The target is a PqqD family protein from Bacteroidota.

Target sequence: MRELLMRILRKKQNLVARRVGDEYILVPVVNKVAEMDKVYTLNEVGAFIWDQIDGKKTVDEIIQAVTHQYEVKRIIAQDDVINFIKKTENIILN

Starting antibody Fv, numbered sequentially along each chain: VH: QVQLQQPGAELVKPGASVKLSCKASGYTFKYPQMHWVKQRPGRGLEWIGRIITRNGKTKYNEKFKSKATLTVDKPSSTAYMQLSSLTSEDSAVYYCARIDLNRPPAFEYWGQGTTLTVSS VL: QAVVTQESALTTSPGETVTLTCRSSTGFDLTDDYVNWVQEKPDHLFTGLIGGTSKRVPGVPARFSGSLIGDKAALTITGAQTEDEAIYFCALFSDGLYVFGGGTKLTVL

Co-folded model of the target and the binder:
Amino acid sequence: MRELLMRILRKKQNLVARRVGDEYILVPVVNKVAEMDKVYTLNEVGAFIWDQIDGKKTVDEIIQAVTHQYEVKRIIAQDDVINFIKKTENIILN
Amino acid sequence: QVQLQQPGAELVKPGASVKLSCKASGYTFKYPQMHWVKQRPGRGLEWIGRIITRNGKTKYNEKFKSKATLTVDKPSSTAYMQLSSLTSEDSAVYYCARIDLNRPPAFEYWGQGTTLTVSS
Amino acid sequence: QAVVTQESALTTSPGETVTLTCRSSTGFDLTDDYVNWVQEKPDHLFTGLIGGTSKRVPGVPARFSGSLIGDKAALTITGAQTEDEAIYFCALFSDGLYVFGGGTKLTVL
Repeated sequence: MRELLMRILRKKQNLVARRVGDEYILVPVVNKVAEMDKVYTLNEVGAFIWDQIDGKKTVDEIIQAVTHQYEVKRIIAQDDVINFIKKTENIILN
Repeated sequence: QVQLQQPGAELVKPGASVKLSCKASGYTFKYPQMHWVKQRPGRGLEWIGRIITRNGKTKYNEKFKSKATLTVDKPSSTAYMQLSSLTSEDSAVYYCARIDLNRPPAFEYWGQGTTLTVSS
Repeated sequence: QAVVTQESALTTSPGETVTLTCRSSTGFDLTDDYVNWVQEKPDHLFTGLIGGTSKRVPGVPARFSGSLIGDKAALTITGAQTEDEAIYFCALFSDGLYVFGGGTKLTVL
């Protein structure tokens, strides 16, 4: 747990992001072809967390950003961020 | 450069309301928050609350919840704090300070403050 | 609600290391609470120094560092300079709320 909080994450390249209605969609692109069967659909909180992954902030600093943005206790924000990282592990880099 | 512009002074009578402004200029980050802080001599700083620019959602120090109302005008990049039912206890310097969640959260930018005097 | 306490005044000399402290009446939760540091110079000139307990705001000189020491947050100025004479406030962030300390007046002689 504590080692994860100190990690700095980066986004994999070859992703396109598109807002469709109220949803934020991430699509992997391989050889210039969108892989539509591997789409990640993000709600508002997920889109915010994704925007915090910048190769500079630690996971703990991302959690801080969530607790500043939303009315949630830190333990809930931590769970949300960790679950997001698990669900998106194939499109983020350590 | 991000700059926060506040009027230097306001003079108002007890019982009135006042609306203090804070105009942001410079680079616009995706996740700004405007925070408001009260300073009285010998009493340090008191955090009043903050407003999330993108959606207008507010969070208040309970002490100020019935005194202060925070709003934003996105087209003009101006945040406002209205103070109601003014008394001499509201005489203070009021600052806006900005946190940008694109960076690790910190009170990075400050206005120079508005001196509010509540006097008969 | 938490009460945040700082030294009211400290004196140092140019080149010396000085540590300012910040204590919460409810104690710091080392995993859940964060402390910010802010500098006030004459004529209400406020500058952010530290966020997230230890992260320097961009452009802040490296002589400023933030840390936890025991049950207190600390701002350390390594090699104080005459322009560091100012009032320093800490602000506790906990449960979506900020609470400021009373401020420490640092004199550099």

All structures and binding effects here are computed, so experiments could tell a different story.

## Light-chain D33S and K55R

In the starting design, our first template, light-chain D33 has no steady contact with the target, and K55 only grazes target E61. Editing them to D33S and K55R brings a predicted gain, and this variant becomes the template.

S33 just brushes target R74, while R55 forms a salt bridge with E61. Arginine's long reach and broad charged tip plausibly suit that carboxylate, though the two edits share the credit.

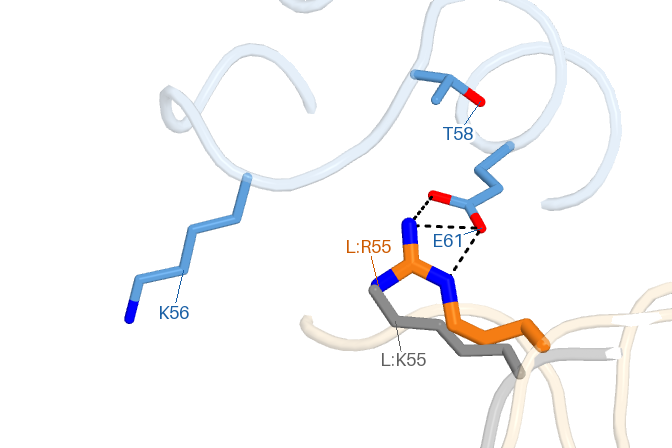
Light-chain K55R near target K56, T58 and E61, with the old side chain gray, the new one orange and target residues blue. Dashes in these pictures mark polar contacts in a single prediction; the text follows the consensus of the predictions, so the two can differ.

## Light-chain G96N

Light-chain G96, in CDR-L3, has no side chain and no stable hold on the target. G96N comes out ahead in the prediction and is carried forward.

The asparagine hydrogen-bonds to the target backbone at T67, Y70 and V72 and rests against E71. A small amide is well suited to pairing with exposed backbone, which probably outweighs the loss of a salt bridge between heavy-chain R50 and target E71.

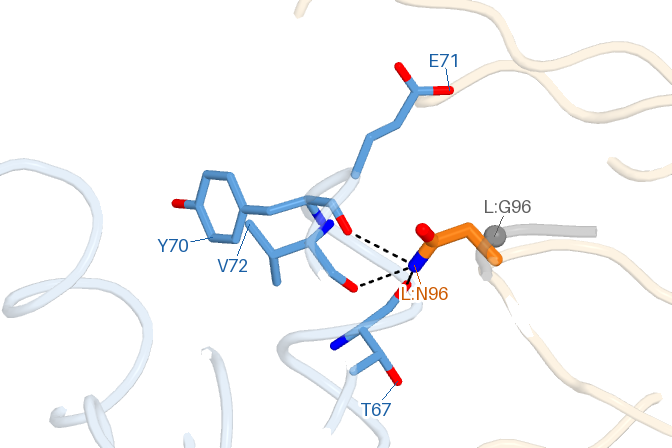
Light-chain G96N with target T67, Y70, E71 and V72.

## Heavy-chain Y31T and N102F

Heavy-chain Y31 lies against target F48 and D51 and hydrogen-bonds to D51, while N102 makes a backbone hydrogen bond to target K57. Combining Y31T with N102F gives a large predicted loss.

The variant cannot be placed reliably on the target, so its contacts are unknown. Threonine may be too short to replace the tyrosine, or phenylalanine may disturb CDR-H3.

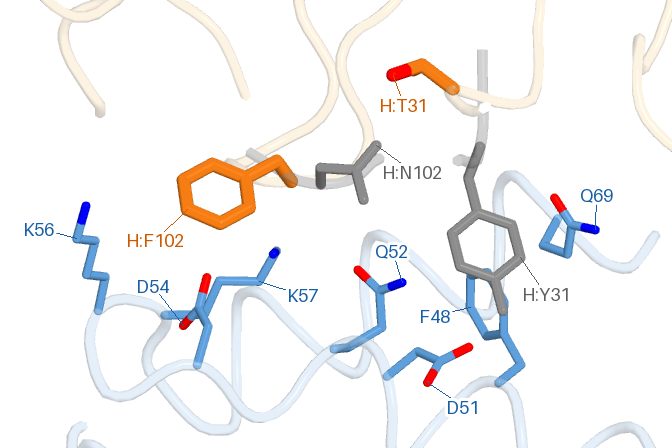
Heavy-chain Y31T and N102F near target F48, D51, Q52 and K57.

## Heavy-chain L101I and light-chain F93W

Heavy-chain L101 nestles among target F48, A65, H68 and Q69, and its backbone hydrogen-bonds to Q52. Light-chain F93 leans on target T67 and H68. With L101I and F93W, the variant underperforms in silico.

W93 keeps its packing and adds hydrogen bonds to T67 and H68. I101, however, loses Q69 and the bond to Q52, and heavy-chain P105 slips off target Q64. The new bonds apparently fail to make up for these shifts.

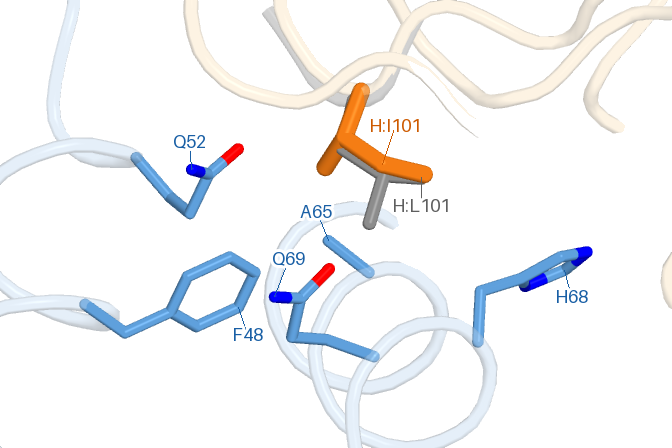
Heavy-chain L101I among target F48, Q52, A65, H68 and Q69.

## Heavy-chain L101I

Here L101I is the only edit, replacing the heavy-chain leucine that sits between target F48, A65, H68 and Q69. It is disfavored by the calculation.

Isoleucine still reaches F48, H68 and Q69 but gives up A65 and the backbone bond to Q52. Heavy-chain Q33 also stops packing against target H68. The two side chains are equally large and similarly greasy, so shape is the likely problem: isoleucine branches closer to the backbone.

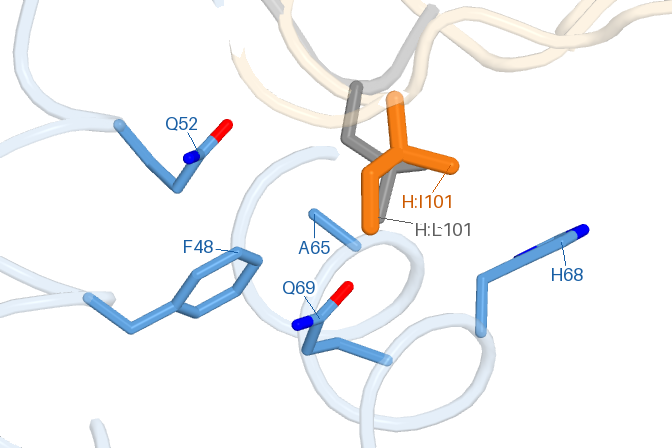
Heavy-chain L101I with target F48, Q52, A65, H68 and Q69.

## Heavy-chain L101Y and light-chain R55S

This variant pairs L101Y, in the same heavy-chain spot beside target F48 and H68, with light-chain R55S. In the template, R55 bonds to target E61 and the backbone of K56. The result is a far poorer predicted binder.

Y101 keeps leucine's packing partners and hydrogen-bonds to Q69, but its backbone bond moves from Q52 to K57. Heavy-chain N102 and P104 both lose K57, suggesting that the ring displaces the loop. S55 retains only a hydrogen bond to E61, so lost charge pairing may contribute too.

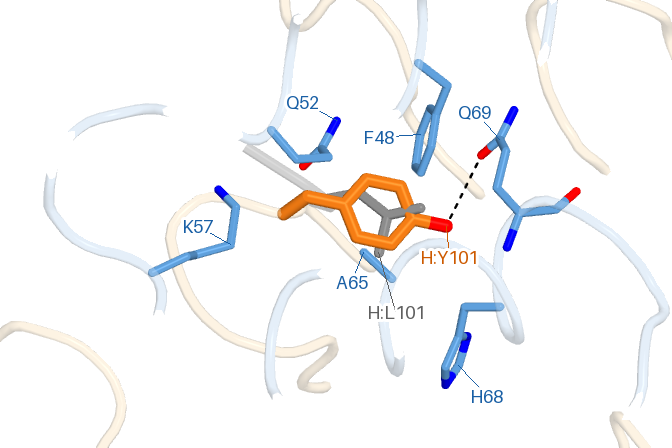
Heavy-chain L101Y with target F48, Q52, K57, A65, H68 and Q69.

## Light-chain D32N and F93Y

Light-chain D32 skims target R74, and F93 rests on target T67 and H68. D32N with F93Y leaves predicted binding about level, so the template stays.

N32 remains peripheral. Y93 hydrogen-bonds to both the side chains and the backbone of T67 and H68, but light-chain N96 loses its bond to target Y70, and light-chain Y34 no longer packs against R74. The gains and losses may simply cancel.

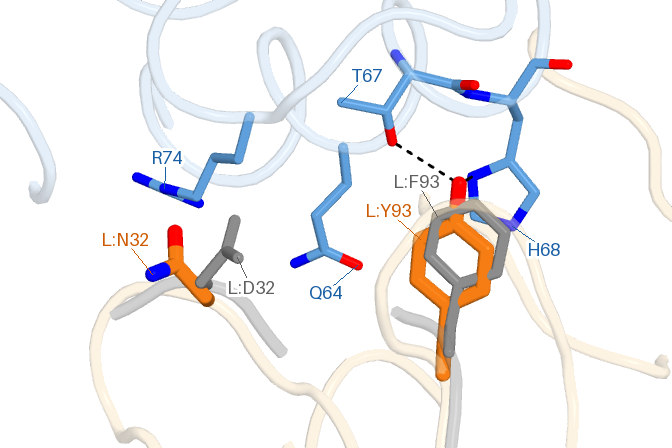
Light-chain F93Y and D32N near target Q64, T67, H68 and R74.

## Heavy-chain I99F

Heavy-chain I99, in CDR-H3, makes only glancing contact with target H68. I99F comes out behind in the prediction.

The ring does pack against H68, but heavy-chain L101 loses target A65, heavy-chain P104 loses K57, and light-chain T31 loses its backbone bond to R74. Extra bulk here seems to unseat the surrounding contacts.

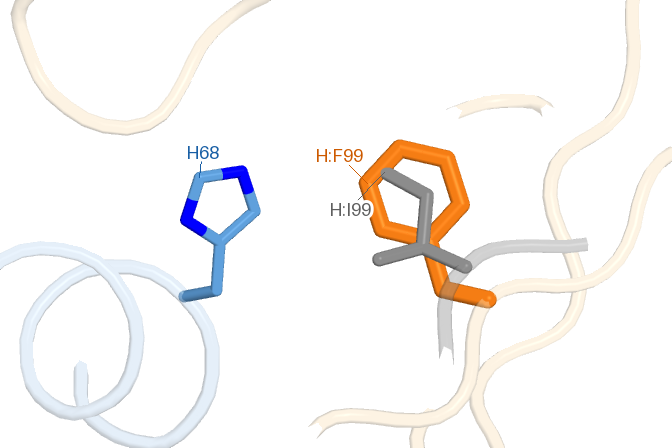
Heavy-chain I99F beside target H68.

## Light-chain G52A and R55G

Light-chain G52 lies at the fringe of target Q64, while R55 holds target E61 and the K56 backbone. The calculation disfavors G52A with R55G.

A52 only brushes E61 and Q64, and G55 has no lasting contact. Losing the salt bridge is the simplest explanation, although the alanine could carry its own cost.

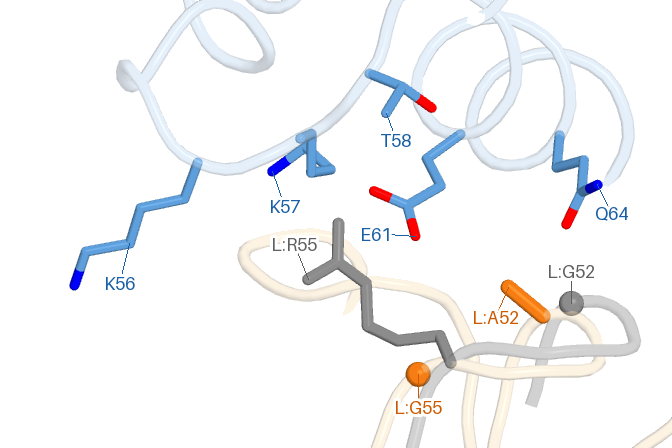
Light-chain R55G and G52A near target K56, K57, E61 and Q64.

## Heavy-chain Q33Y and light-chain Y98M

Both heavy-chain Q33 and light-chain Y98 touch target H68 and hydrogen-bond to it, Q33 through the histidine's backbone. The edits Q33Y and Y98M underperform badly in silico.

No trustworthy pose emerges. Tyrosine is much bulkier than glutamine and methionine has no hydroxyl, so disrupted bonding around H68 is a reasonable guess.

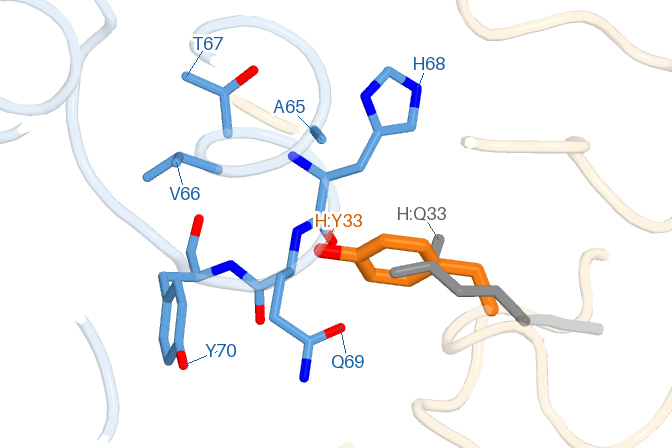
Heavy-chain Q33Y, laid onto the template's pose, near target T67, H68 and Q69.

## Heavy-chain L101I and light-chain Y34K

Light-chain Y34 spans target D60, Q64 and R74, hydrogen-bonding to D60 and R74. Y34K is combined with L101I, at the heavy-chain leucine beside target F48 and A65. The predicted loss is large.

K34 forms a salt bridge with D60 and keeps Q64 but loses R74, while I101 again loses A65 and Q52. The drop exceeds that for L101I alone, so the lysine probably adds harm. Tyrosine can serve both an acidic and a basic neighbor, whereas lysine would tend to repel R74.

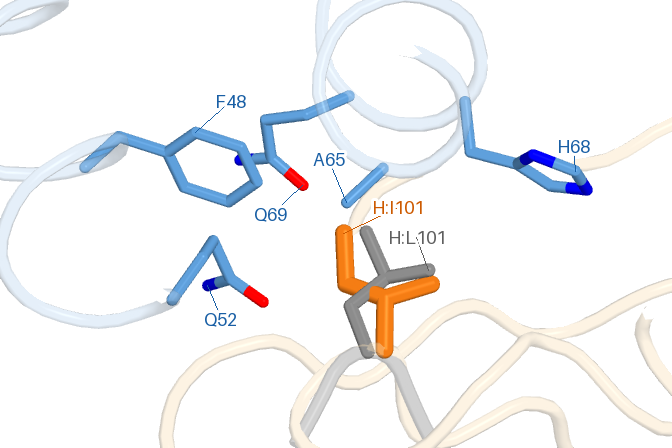
Heavy-chain L101I near target F48, Q52, A65, H68 and Q69.

## Heavy-chain L101F

L101F puts a plain aromatic ring where the heavy-chain leucine meets target F48, A65, H68 and Q69. This variant is a poorer predicted binder than the template.

F101 loses its packing with Q69 and, like tyrosine, shifts its backbone bond from Q52 to K57 as heavy-chain N102 and P104 lose that residue. Every replacement so far gives up the Q52 bond, which suggests that leucine's shape seats the loop particularly well.

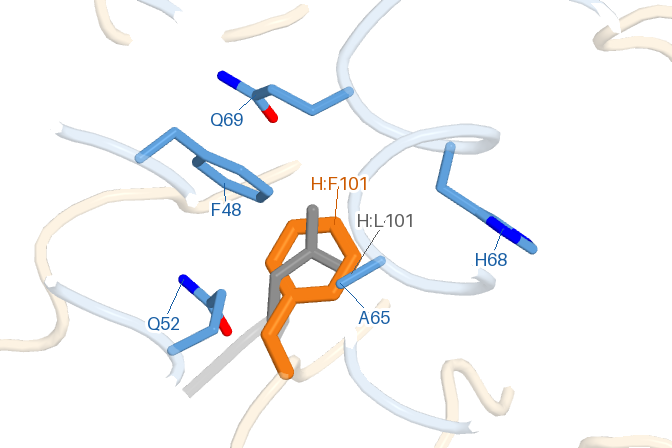
Heavy-chain L101F among target F48, Q52, A65, H68 and Q69.

## Heavy-chain M34D and light-chain F93Y

Heavy-chain M34 has no steady target contact, and light-chain F93 sits against target T67 and H68. M34D with F93Y outperforms the template in silico, and both edits are kept.

Y93 again hydrogen-bonds to T67 and H68, including their backbone, while light-chain N96 loses target Y70. D34 stays out of contact. Tyrosine's hydroxyl is an appealing explanation, but F93Y brought no gain alongside D32N, and the contacts do not reveal what M34D contributes.

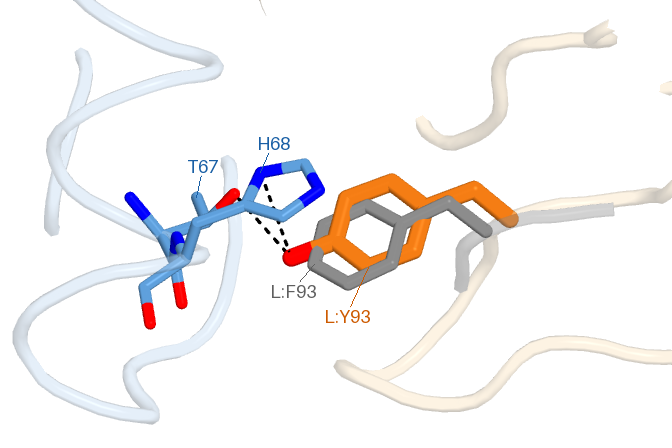
Light-chain F93Y with target T67 and H68.

## Heavy-chain I99L and light-chain Y93F

Heavy-chain I99 grazes target H68, and light-chain Y93 hydrogen-bonds to target T67 and H68. Making I99L and Y93F together produces a predicted loss.

L99 is just as peripheral as isoleucine. F93 keeps ring packing without the hydrogen bonds, though light-chain N96 regains target Y70. This supports a useful role for the hydroxyl, but a cost from I99L cannot be excluded.

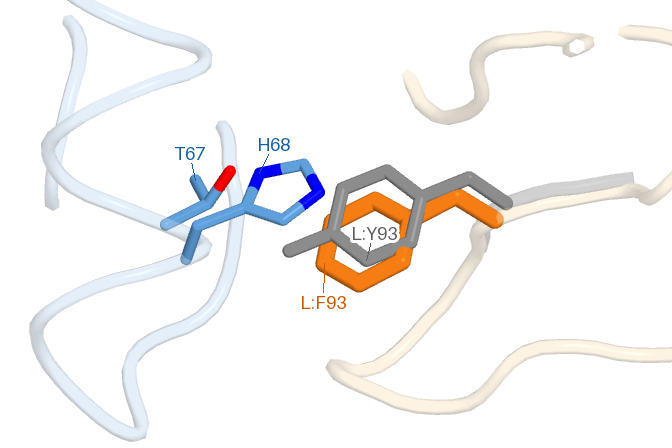
Light-chain Y93F with target T67 and H68.

## Light-chain S33D and R55K

S33D and R55K restore two starting light-chain residues. In the template, S33 has no steady contact, while R55 binds target E61 and the K56 backbone. The variant falls behind in the prediction.

D33 makes no stable contact either, and K55 only skims E61. This mirrors the first variant and suggests that positive charge alone is not enough at position 55.

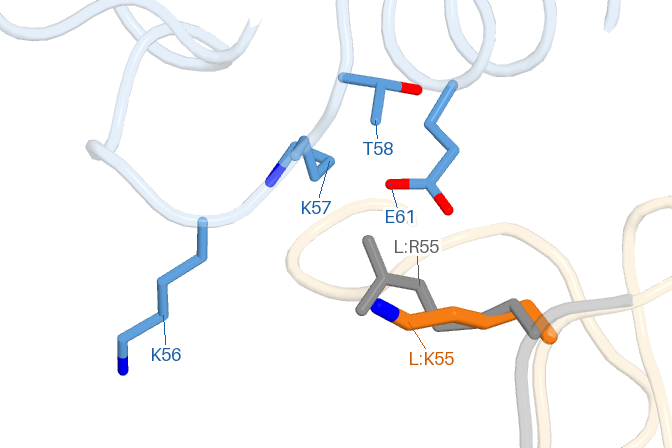
Light-chain R55K near target K56, K57, T58 and E61.

## Light-chain Y93V and Y98F

Light-chain Y93 and Y98 both hydrogen-bond to target H68, and Y93 also bonds to T67. Y93V with Y98F is strongly disfavored by the calculation.

V93 hardly reaches H68, and F98 has no steady contact. Farther off, heavy-chain K59 loses its salt bridge with target E71. Removing both hydroxyls and a ring probably leaves H68 poorly held.

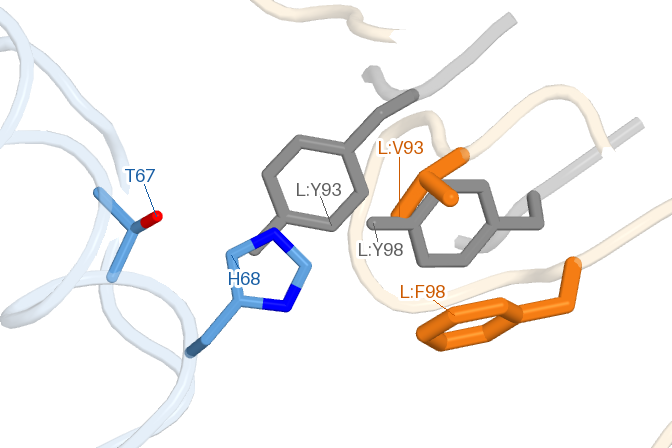
Light-chain Y93V and Y98F beside target T67 and H68.

## Light-chain Y93Q

Y93Q alone swaps the light-chain tyrosine that bonds to target T67 and H68 for another polar residue. It comes out far behind in the prediction.

Q93 makes only faint contact with either, and light-chain N96 loses its bond to the backbone of target V72. Polarity is evidently not enough. The rigid ring likely supplies packing and holds the hydroxyl in place.

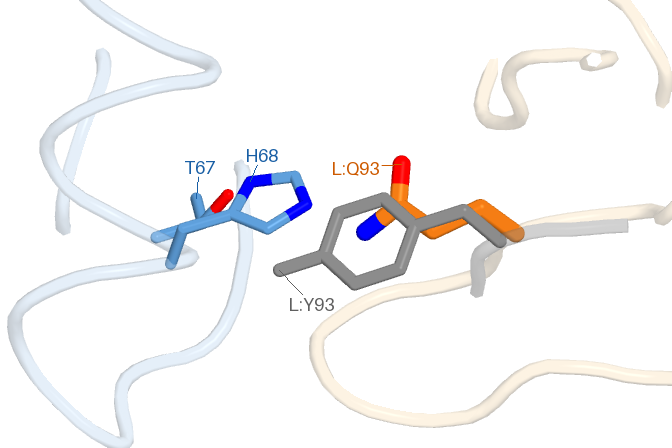
Light-chain Y93Q with target T67 and H68.

## Light-chain D32E

D32E lengthens the light-chain acid that lies at the edge of target R74. Predicted binding is essentially unchanged, and the template stands.

E32 still only brushes R74. Opposite charges nearby do not guarantee a salt bridge, and this position seems to matter little.

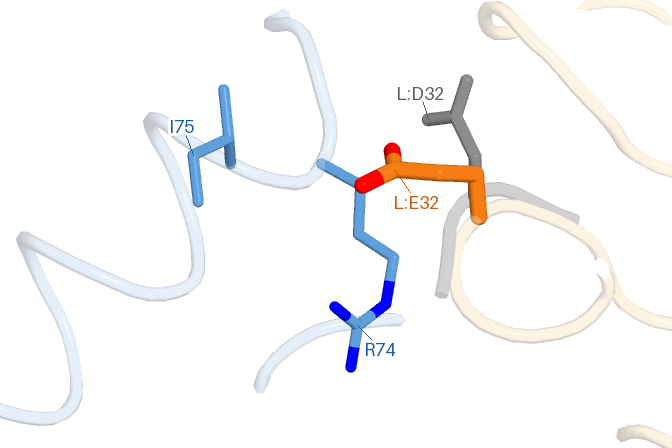
Light-chain D32E near target R74 and I75.

## What this target wants

The best design carries heavy-chain M34D and light-chain D33S, K55R, F93Y and G96N. It shows a large predicted gain over the start, with a confidently modelled interface.

Final sequence: VH: QVQLQQPGAELVKPGASVKLSCKASGYTFKYPQDHWVKQRPGRGLEWIGRIITRNGKTKYNEKFKSKATLTVDKPSSTAYMQLSSLTSEDSAVYYCARIDLNRPPAFEYWGQGTTLTVSS VL: QAVVTQESALTTSPGETVTLTCRSSTGFDLTDSYVNWVQEKPDHLFTGLIGGTSRRVPGVPARFSGSLIGDKAALTITGAQTEDEAIYFCALYSDNLYVFGGGTKLTVL

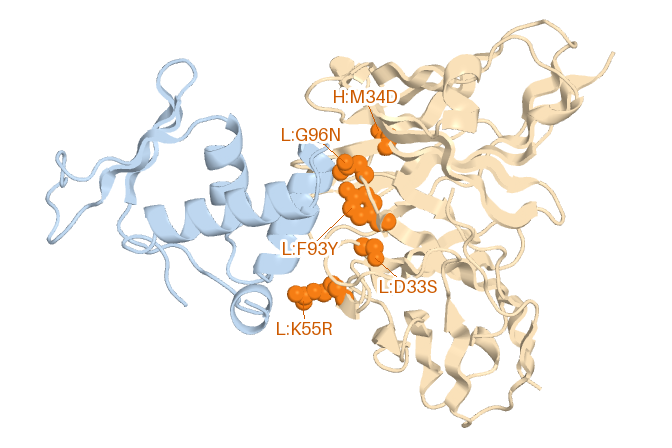
The final complex, with the target pale blue, the binder pale orange and side chains that differ from the start as orange spheres.

The predictions favor a binder that closely surrounds target H68. That means a ring with a hydroxyl at light-chain 93, with light-chain Y98 and heavy-chain Q33 kept as hydrogen-bond partners. Beside them, heavy-chain 101 does best as leucine, fitting among target F48, A65, H68 and Q69 while its backbone bonds to Q52.

Around this center, the calculations favor asparagine at light-chain 96 for the target backbone at T67 and V72, and arginine at light-chain 55 for target E61. They also support keeping light-chain Y34 between target D60 and R74, and heavy-chain Y31 against target F48 and D51. Apart from N96, the evidence for these comes from paired edits.

The changes to avoid, on these predictions, are isoleucine or rings at heavy-chain 101, phenylalanine at heavy-chain 99, and non-aromatic residues at light-chain 93. Against this target, a new contact often fails to pay off in the calculation when neighboring ones are lost.